Client: How does a binder grip a site where greasy patches lie among charged and hydroxyl-bearing side chains? The target is profilin, an actin-binding protein, from Entelegynae spiders.

Target sequence: MKWDEFARQLTDVASGSGRCVFAAIHSAEDGTCLGRYPKDGQQVKVNEIMHIKKAFRDPTILYSSGITLKDTRFTYVKVEKNVLLGRTTHLACLIMQTDKVYIICVYPGDELTKNVYYNCESVNERIRNSS

Starting minibinder, 84 residues: QSEKYKRLLKKMRKRHKYILKNAKKMSKEEKEEALAEAIKITLQALDEFFEENAGVDVFSIQFSEEELKMFDKHFEVLDALLNQ

Co-folded model of the target and the binder:
Amino acid sequence: MKWDEFARQLTDVASGSGRCVFAAIHSAEDGTCLGRYPKDGQQVKVNEIMHIKKAFRDPTILYSSGITLKDTRFTYVKVEKNVLLGRTTHLACLIMQTDKVYIICVYPGDELTKNVYYNCESVNERIRNSS
Amino acid sequence: QSEKYKRLLKKMRKRHKYILKNAKKMSKEEKEEALAEAIKITLQALDEFFEENAGVDVFSIQFSEEELKMFDKHFEVLDALLNQ
Repeated sequence: MKWDEFARQLTDVASGSGRCVFAAIHSAEDGTCLGRYPKDGQQVKVNEIMHIKKAFRDPTILYSSGITLKDTRFTYVKVEKNVLLGRTTHLACLIMQTDKVYIICVYPGDELTKNVYYNCESVNERIRNSS
Repeated sequence: QSEKYKRLLKKMRKRHKYILKNAKKMSKEEKEEALAEAIKITLQALDEFFEENAGVDVFSIQFSEEELKMFDKHFEVLDALLNQ
């Protein structure tokens, strides 16, 4: 329930201020979904998260595989510190790795990634303070 | 945008067109070589793009519509080569 609320926070942002169309939080240990928003529809799969875990160690695997979230494949753009960025023509993704979780953000391509990043850092801080 | 980056994008587009036209006719070995080259060109283009933007915050970088279409085309090409 609390995890769903963290994910909802990322989607409950004004358009133009980094609004996500989908967000999820997954265990960094085993890739299981802890929370997501919206709740309806397909989840990010465990094997998609485990592939992302490998990619944070070696991003070169993403050139052939892409970043897959809910069977949608994003072109790998860049890994910067603990953040992995992906793109399609219409959507973007930002995946933040922390000690305990992956925070998954999918947003329209016309949203500013910097705003999504700041919103994601805010959620990460709340998660850190809850443990 | 540098001349090197523009040449890499042109090379990438040319490779994509060739592969999509000919993938069904390629041997397994030809597909493997084409796959490796397609990945290499995309890597070189991304490296050059980020080198040109080294002084810009990575979270503020935007791609042109043409670049985004080329990224989507990259996976169309890889799918054509990986489907036996």

Consultant: It must cover nonpolar surface while leaving polar groups with partners or water. This binder sets two helices and their connecting loop against profilin. All structures and binding effects discussed here are computed rather than measured. Each mutant is compared with the template, meaning the best design so far.

Client: How would you characterise the impact of Phe59Val on the bound state?

Consultant: It is predicted to be destabilised. The binder's loop residue Phe59 lies against target Glu80, Val83, Leu85, Thr113, Lys114 and Tyr117. Valine keeps the backbone hydrogen bond to Lys114 but loses Glu80, Val83 and Leu85, probably for lack of reach. Phenylalanine stays.

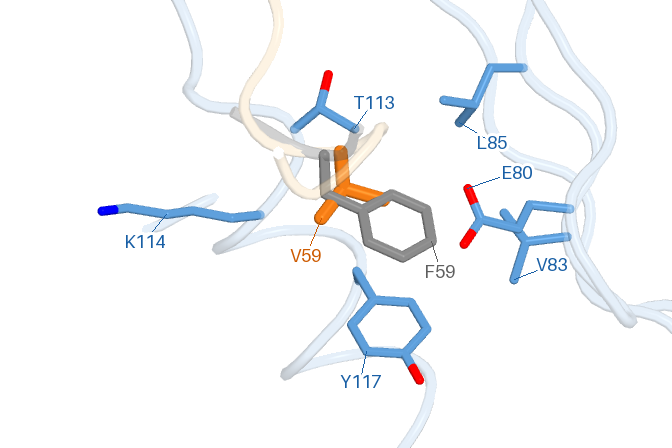
Phe59Val, old side chain gray and new orange, with target Glu80, Val83, Leu85, Thr113, Lys114 and Tyr117 in blue. The close-ups each come from a single predicted structure, whose polar contacts are dashed; the text follows the consensus of the predictions, so the two can differ.

Client: In what direction, if any, would Phe71Tyr move binding?

Consultant: Downward, by prediction, so the template stands. Either ring, on the binder's third helix, meets target Thr75, but binder His74 loses its hydrogen bond to the backbone of target Tyr63. The added hydroxyl may disturb how the helix sits.

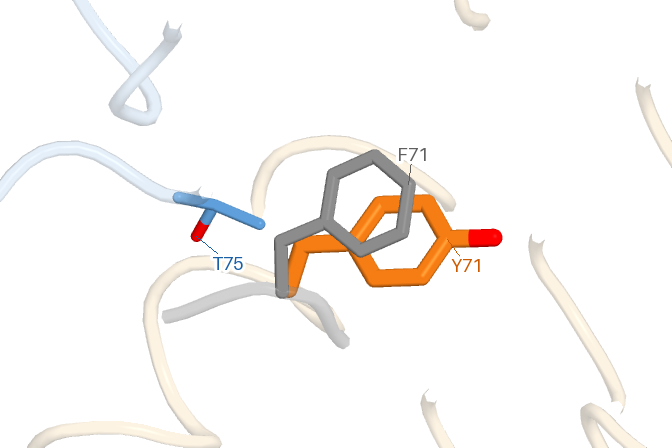
Phe71Tyr beside target Thr75.

Client: Does Leu43Arg make this binder stickier?

Consultant: Yes, it is predicted to be stickier, and this becomes the template. Both residues, on the second helix, rest against target Tyr63, so the contacts leave the gain unexplained. Arginine's long stem may preserve packing while its charged tip tolerates water.

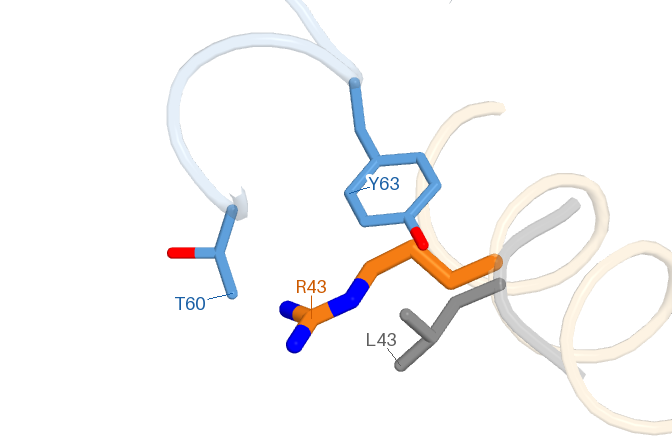
Leu43Arg near target Thr60 and Tyr63.

Client: What does Ser60Glu do to the bound state?

Consultant: Its computed stability is about the same, so serine remains. This loop serine only grazes target Lys114, whereas glutamate forms a salt bridge with it. The attraction may merely repay the cost of displacing water from the charges.

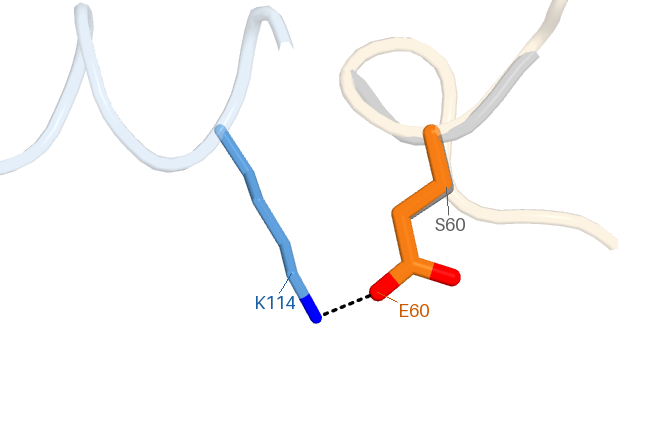
Ser60Glu beside target Lys114.

Client: Which way, if any, would Phe50Pro+Phe71Tyr move binding?

Consultant: Sharply downward in the prediction, and neither is kept. In the template, Phe50 covers target Val77 and Lys78, and Phe71 meets target Thr75; the mutant cannot be placed reliably. Proline may remove packing and distort the second helix, compounding a tyrosine already unfavorable alone.

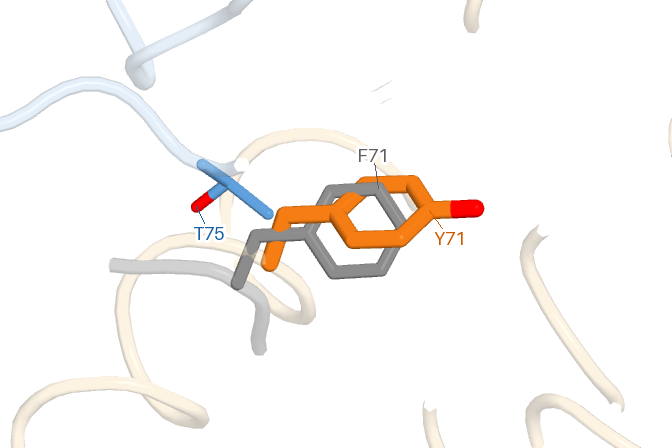
Phe71Tyr, one of the paired mutations, with target Thr75.

Client: Is the binder stickier with Phe59Tyr?

Consultant: No, about equally sticky as modelled. Tyrosine reproduces the phenylalanine's contacts, although binder Val58 slips off target Lys78. The ring appears to do the work, with the hydroxyl merely tolerated. The template keeps Phe59.

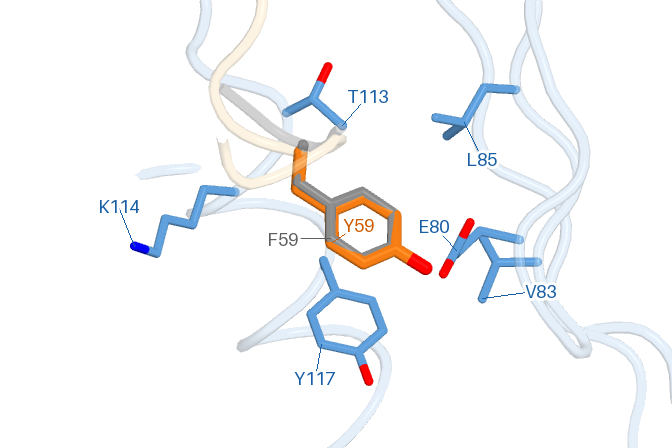
Phe59Tyr among target Glu80, Val83, Leu85, Thr113, Lys114 and Tyr117.

Client: How does Asp57Gln+Phe75Trp affect the bound state?

Consultant: It is computed to be destabilised, so both are dropped. Glutamine forfeits the loop's salt bridge to target Lys114. On the third helix, tryptophan keeps the phenylalanine's contacts, reaches target Ser64 and hydrogen-bonds to target Thr75, while binder Phe71 loses its backbone bond to that threonine. Either mutation could be responsible.

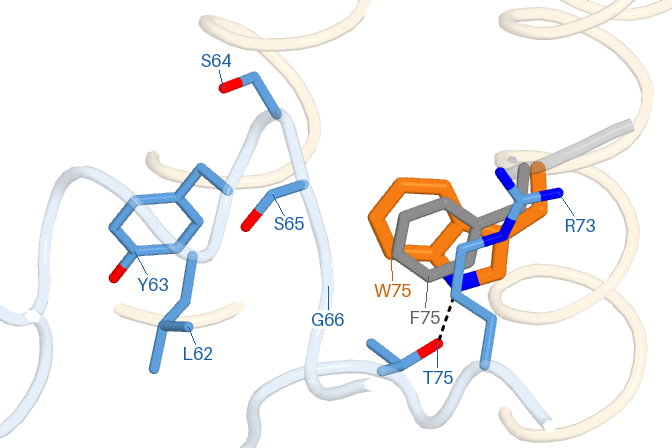
Phe75Trp near target Ser64, Ser65, Gly66, Arg73 and Thr75.

Client: Where would His74Phe+Phe75Glu take binding?

Consultant: Upward, by prediction, and both enter the template. Binder position 74 trades a hydrogen bond to the backbone of target Tyr63 for packing against target Thr75. Binder Glu75 replaces ring packing with a salt bridge to target Arg73 and a hydrogen bond to target Thr75.

Binder Arg43 also gains hydrogen bonds to the target backbone at Tyr76 and Val77, though binder Phe71 loses its backbone bond and Leu78 leaves target Ser64. The pair seems to match this partly polar surface better, but the credit cannot be divided.

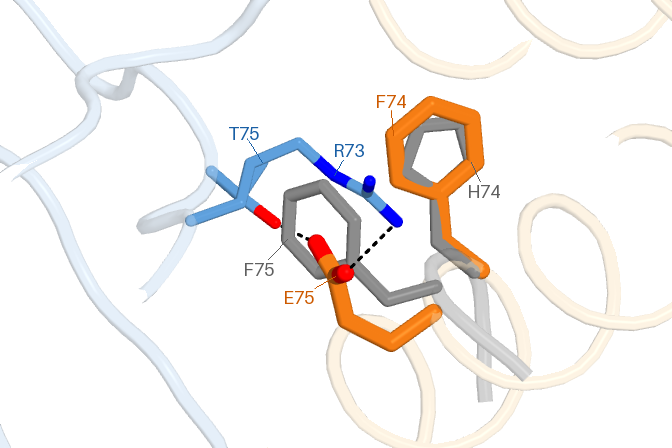
His74Phe+Phe75Glu with target Arg73 and Thr75, the old binder overlaid on the new pose.

Client: Does Val58Phe make it stickier?

Consultant: No, less sticky in the model, so valine stays. The larger loop residue retains target Lys78 and Glu80 and reaches Leu85, but binder Phe59 loses Glu80. The adjacent rings may compete for room.

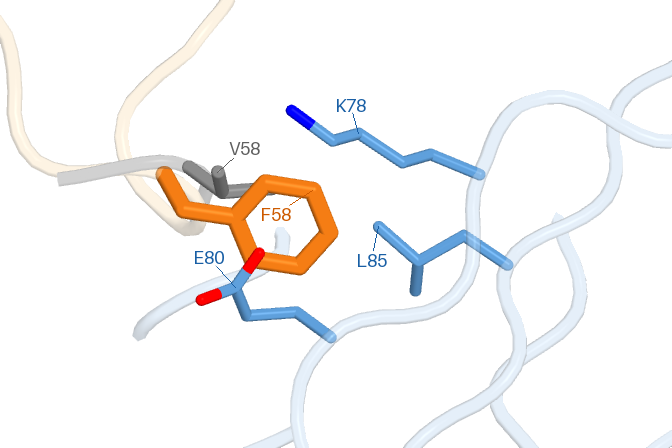
Val58Phe with target Lys78, Glu80 and Leu85.

Client: What is the impact of Asp72Glu on the bound state?

Consultant: It is predicted to be essentially unaltered, and the template stands. Either acid, on the third helix, touches and hydrogen-bonds to target Thr89, glutamate through its backbone. Binder Glu75 gives up its bond to target Thr75 for contacts with Thr88 and Thr89, apparently an even exchange.

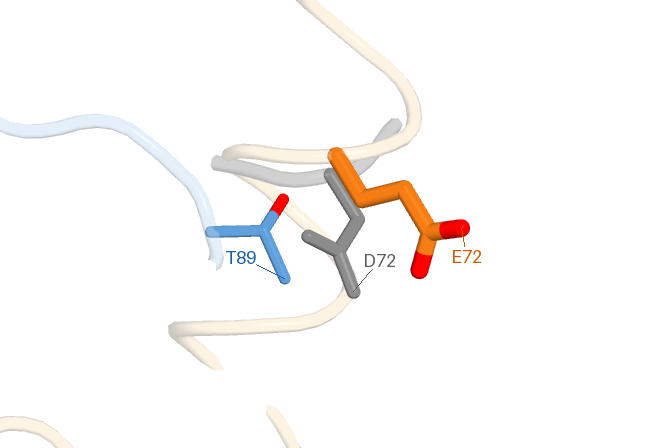
Asp72Glu beside target Thr89.

Client: In what direction, if any, does Asp57Met shift binding?

Consultant: Downward, as computed, so aspartate stays. It has no persistent target contact in this template, and methionine only brushes target Tyr118, so contacts explain little. Aspartate might support the loop's shape or attract target Lys114 from a distance.

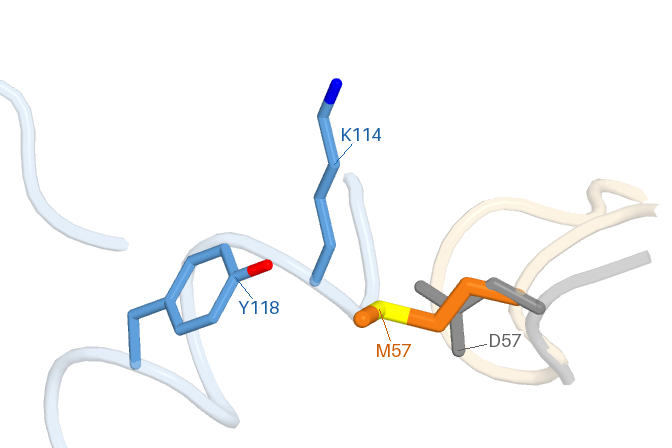
Asp57Met near target Lys114 and Tyr118.

Client: Would Phe59Ile make the binder stickier?

Consultant: No, it is predicted to be far less sticky and is discarded. Like valine, isoleucine holds target Thr113, Lys114 and Tyr117 but misses Glu80, Val83 and Leu85. Binder Val58 picks up Leu85 without rescuing it. Greasiness alone seems insufficient without a ring's length and flatness.

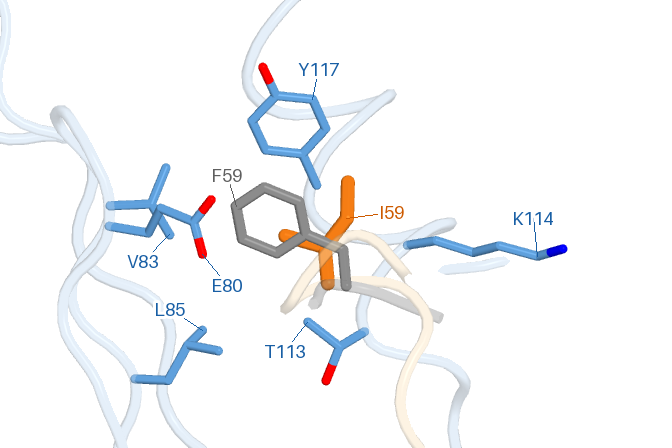
Phe59Ile among target Glu80, Val83, Leu85, Thr113, Lys114 and Tyr117.

Client: How would you characterise the bound state with Thr42Phe?

Consultant: Stabilised, according to the prediction, making this the template. The second-helix threonine has no lasting contact, whereas phenylalanine reaches target Thr75. Threonine carries a methyl group as well as a hydroxyl, so covering it plausibly buries more nonpolar surface.

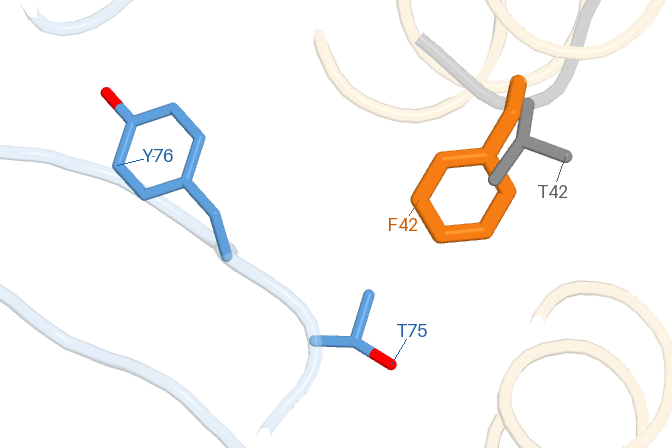
Thr42Phe near target Thr75 and Tyr76.

Client: Which way does Glu75Thr move binding?

Consultant: Predicted binding stays about where it is, and Glu75 remains. The binder's new threonine keeps the hydrogen bond to target Thr75 but loses the salt bridge to Arg73. Shifts elsewhere, including binder Leu46 meeting target Val77, may compensate.

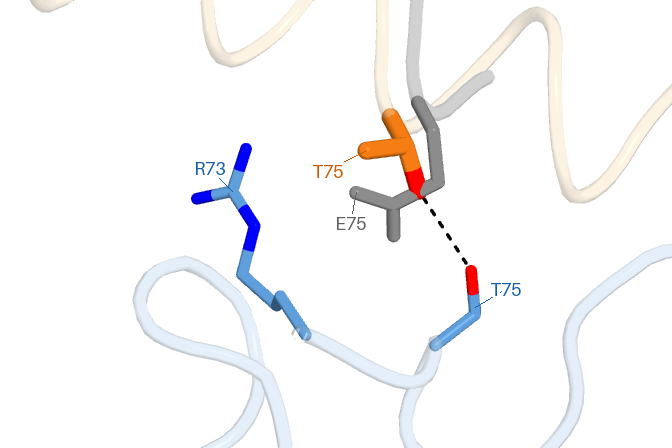
Glu75Thr with target Arg73 and Thr75.

Client: Does Phe42Thr+Phe59Gln make it stickier?

Consultant: No, far less sticky by computation, so the template holds. The mutations remove a ring over target Thr75 and the ring between target Leu85 and Tyr117. No dependable bound arrangement emerges. Both losses probably matter, given the single mutants at these positions.

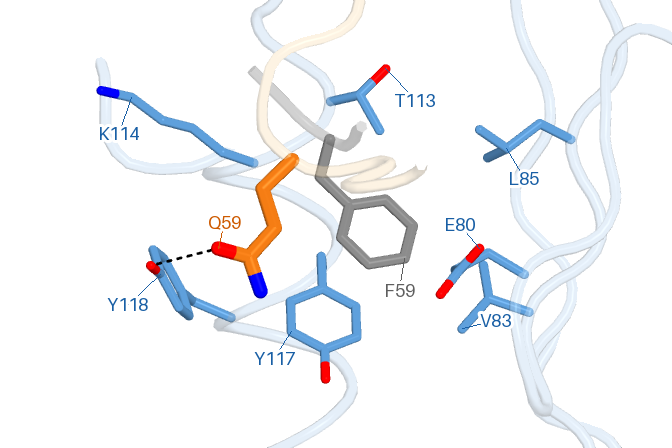
Phe59Gln near target Glu80, Val83, Leu85, Lys114 and Tyr117.

Client: What happens to the bound state with Phe50Gln+Phe74Leu?

Consultant: It is predicted to be greatly destabilised, and neither carries forward. The template's Phe50 covers target Val77 and Lys78, and its Phe74 covers target Thr75. Polar glutamine and smaller leucine may replace that packing poorly, but the mutant's placement is uncertain and their effects cannot be separated.

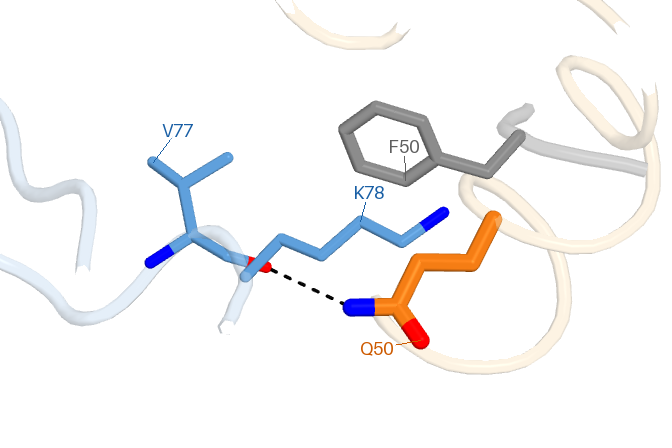
Phe50Gln beside target Val77 and Lys78.

Client: In what direction, if any, would Phe63Tyr+Asp72Glu move binding?

Consultant: Upward in the model, and both join the template. The binder's new loop tyrosine only skims target Val77 and Arg87, where phenylalanine sits closely, and Glu72 leans on target Thr89 instead of hydrogen-bonding. Binder Leu46 gains target Val77, while binder Glu75 exchanges its Arg73 salt bridge for target Thr88 and Thr89. Binder Leu68 and Phe71 lose some packing.

These contacts offer no clear explanation. Asp72Glu alone is about neutral on an earlier template, which points tentatively to the tyrosine or the combination.

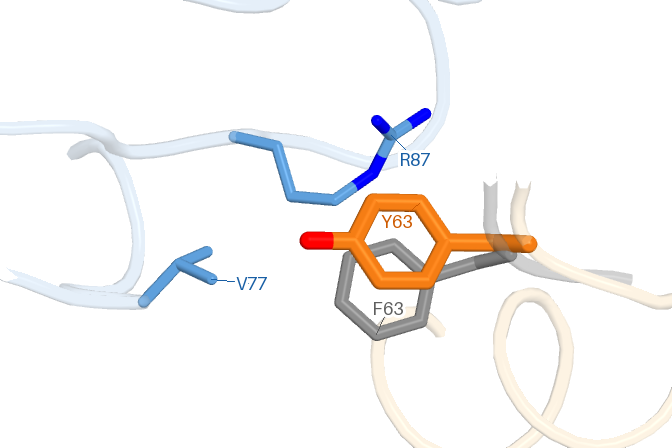
Phe63Tyr near target Val77 and Arg87.

Client: Is the binder stickier with Met26Leu?

Consultant: No, it is expected to be about equally sticky, so methionine stays. Neither residue at this loop position engages the target persistently, which probably explains the indifference.

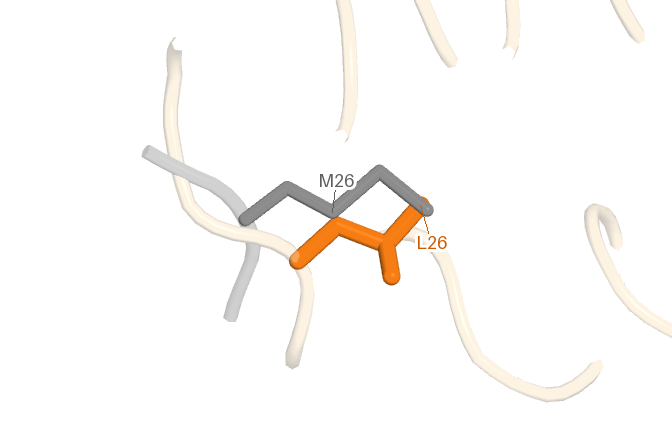
Met26Leu, with no target residue close enough to draw.

Client: Which design comes out best overall?

Consultant: The one carrying Thr42Phe+Leu43Arg+Phe63Tyr+Asp72Glu+His74Phe+Phe75Glu. It is predicted to bind far better than the start, with a confidently modelled interface.

Its sequence: QSEKYKRLLKKMRKRHKYILKNAKKMSKEEKEEALAEAIKIFRQALDEFFEENAGVDVFSIQYSEEELKMFEKFEEVLDALLNQ

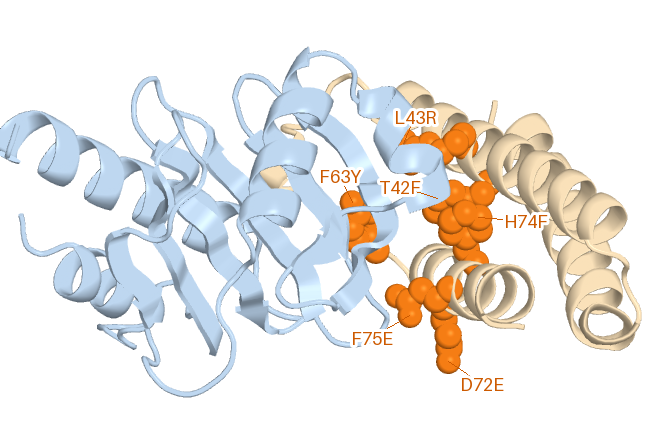
The final complex, target pale blue and binder pale orange, with side chains that differ from the start as orange spheres.

Client: What does this target want from a binder?

Consultant: The predictions favor phenylalanine or tyrosine at binder position 59, spanning from target Val83 and Leu85 to Tyr117, with a backbone hydrogen bond to Lys114. They favor nonpolar cover along the target strand, with binder Phe42 and Phe74 over Thr75 and binder Phe50 and Phe71 against Val77, although positions 50 and 74 are tested only in pairs.

Around that packing, binder Arg43 supplies hydrogen bonds to the target backbone, binder Asp79 pairs with target Arg73, and binder Glu72 and Glu75 meet target Thr89. Threonine also serves at binder position 75, and an extra salt bridge need not improve predicted binding.

On the binder, the predictions argue against valine or isoleucine at 59, a bulky ring at 58, tyrosine at 71, replacing Asp57 and, less directly, proline or glutamine at 50.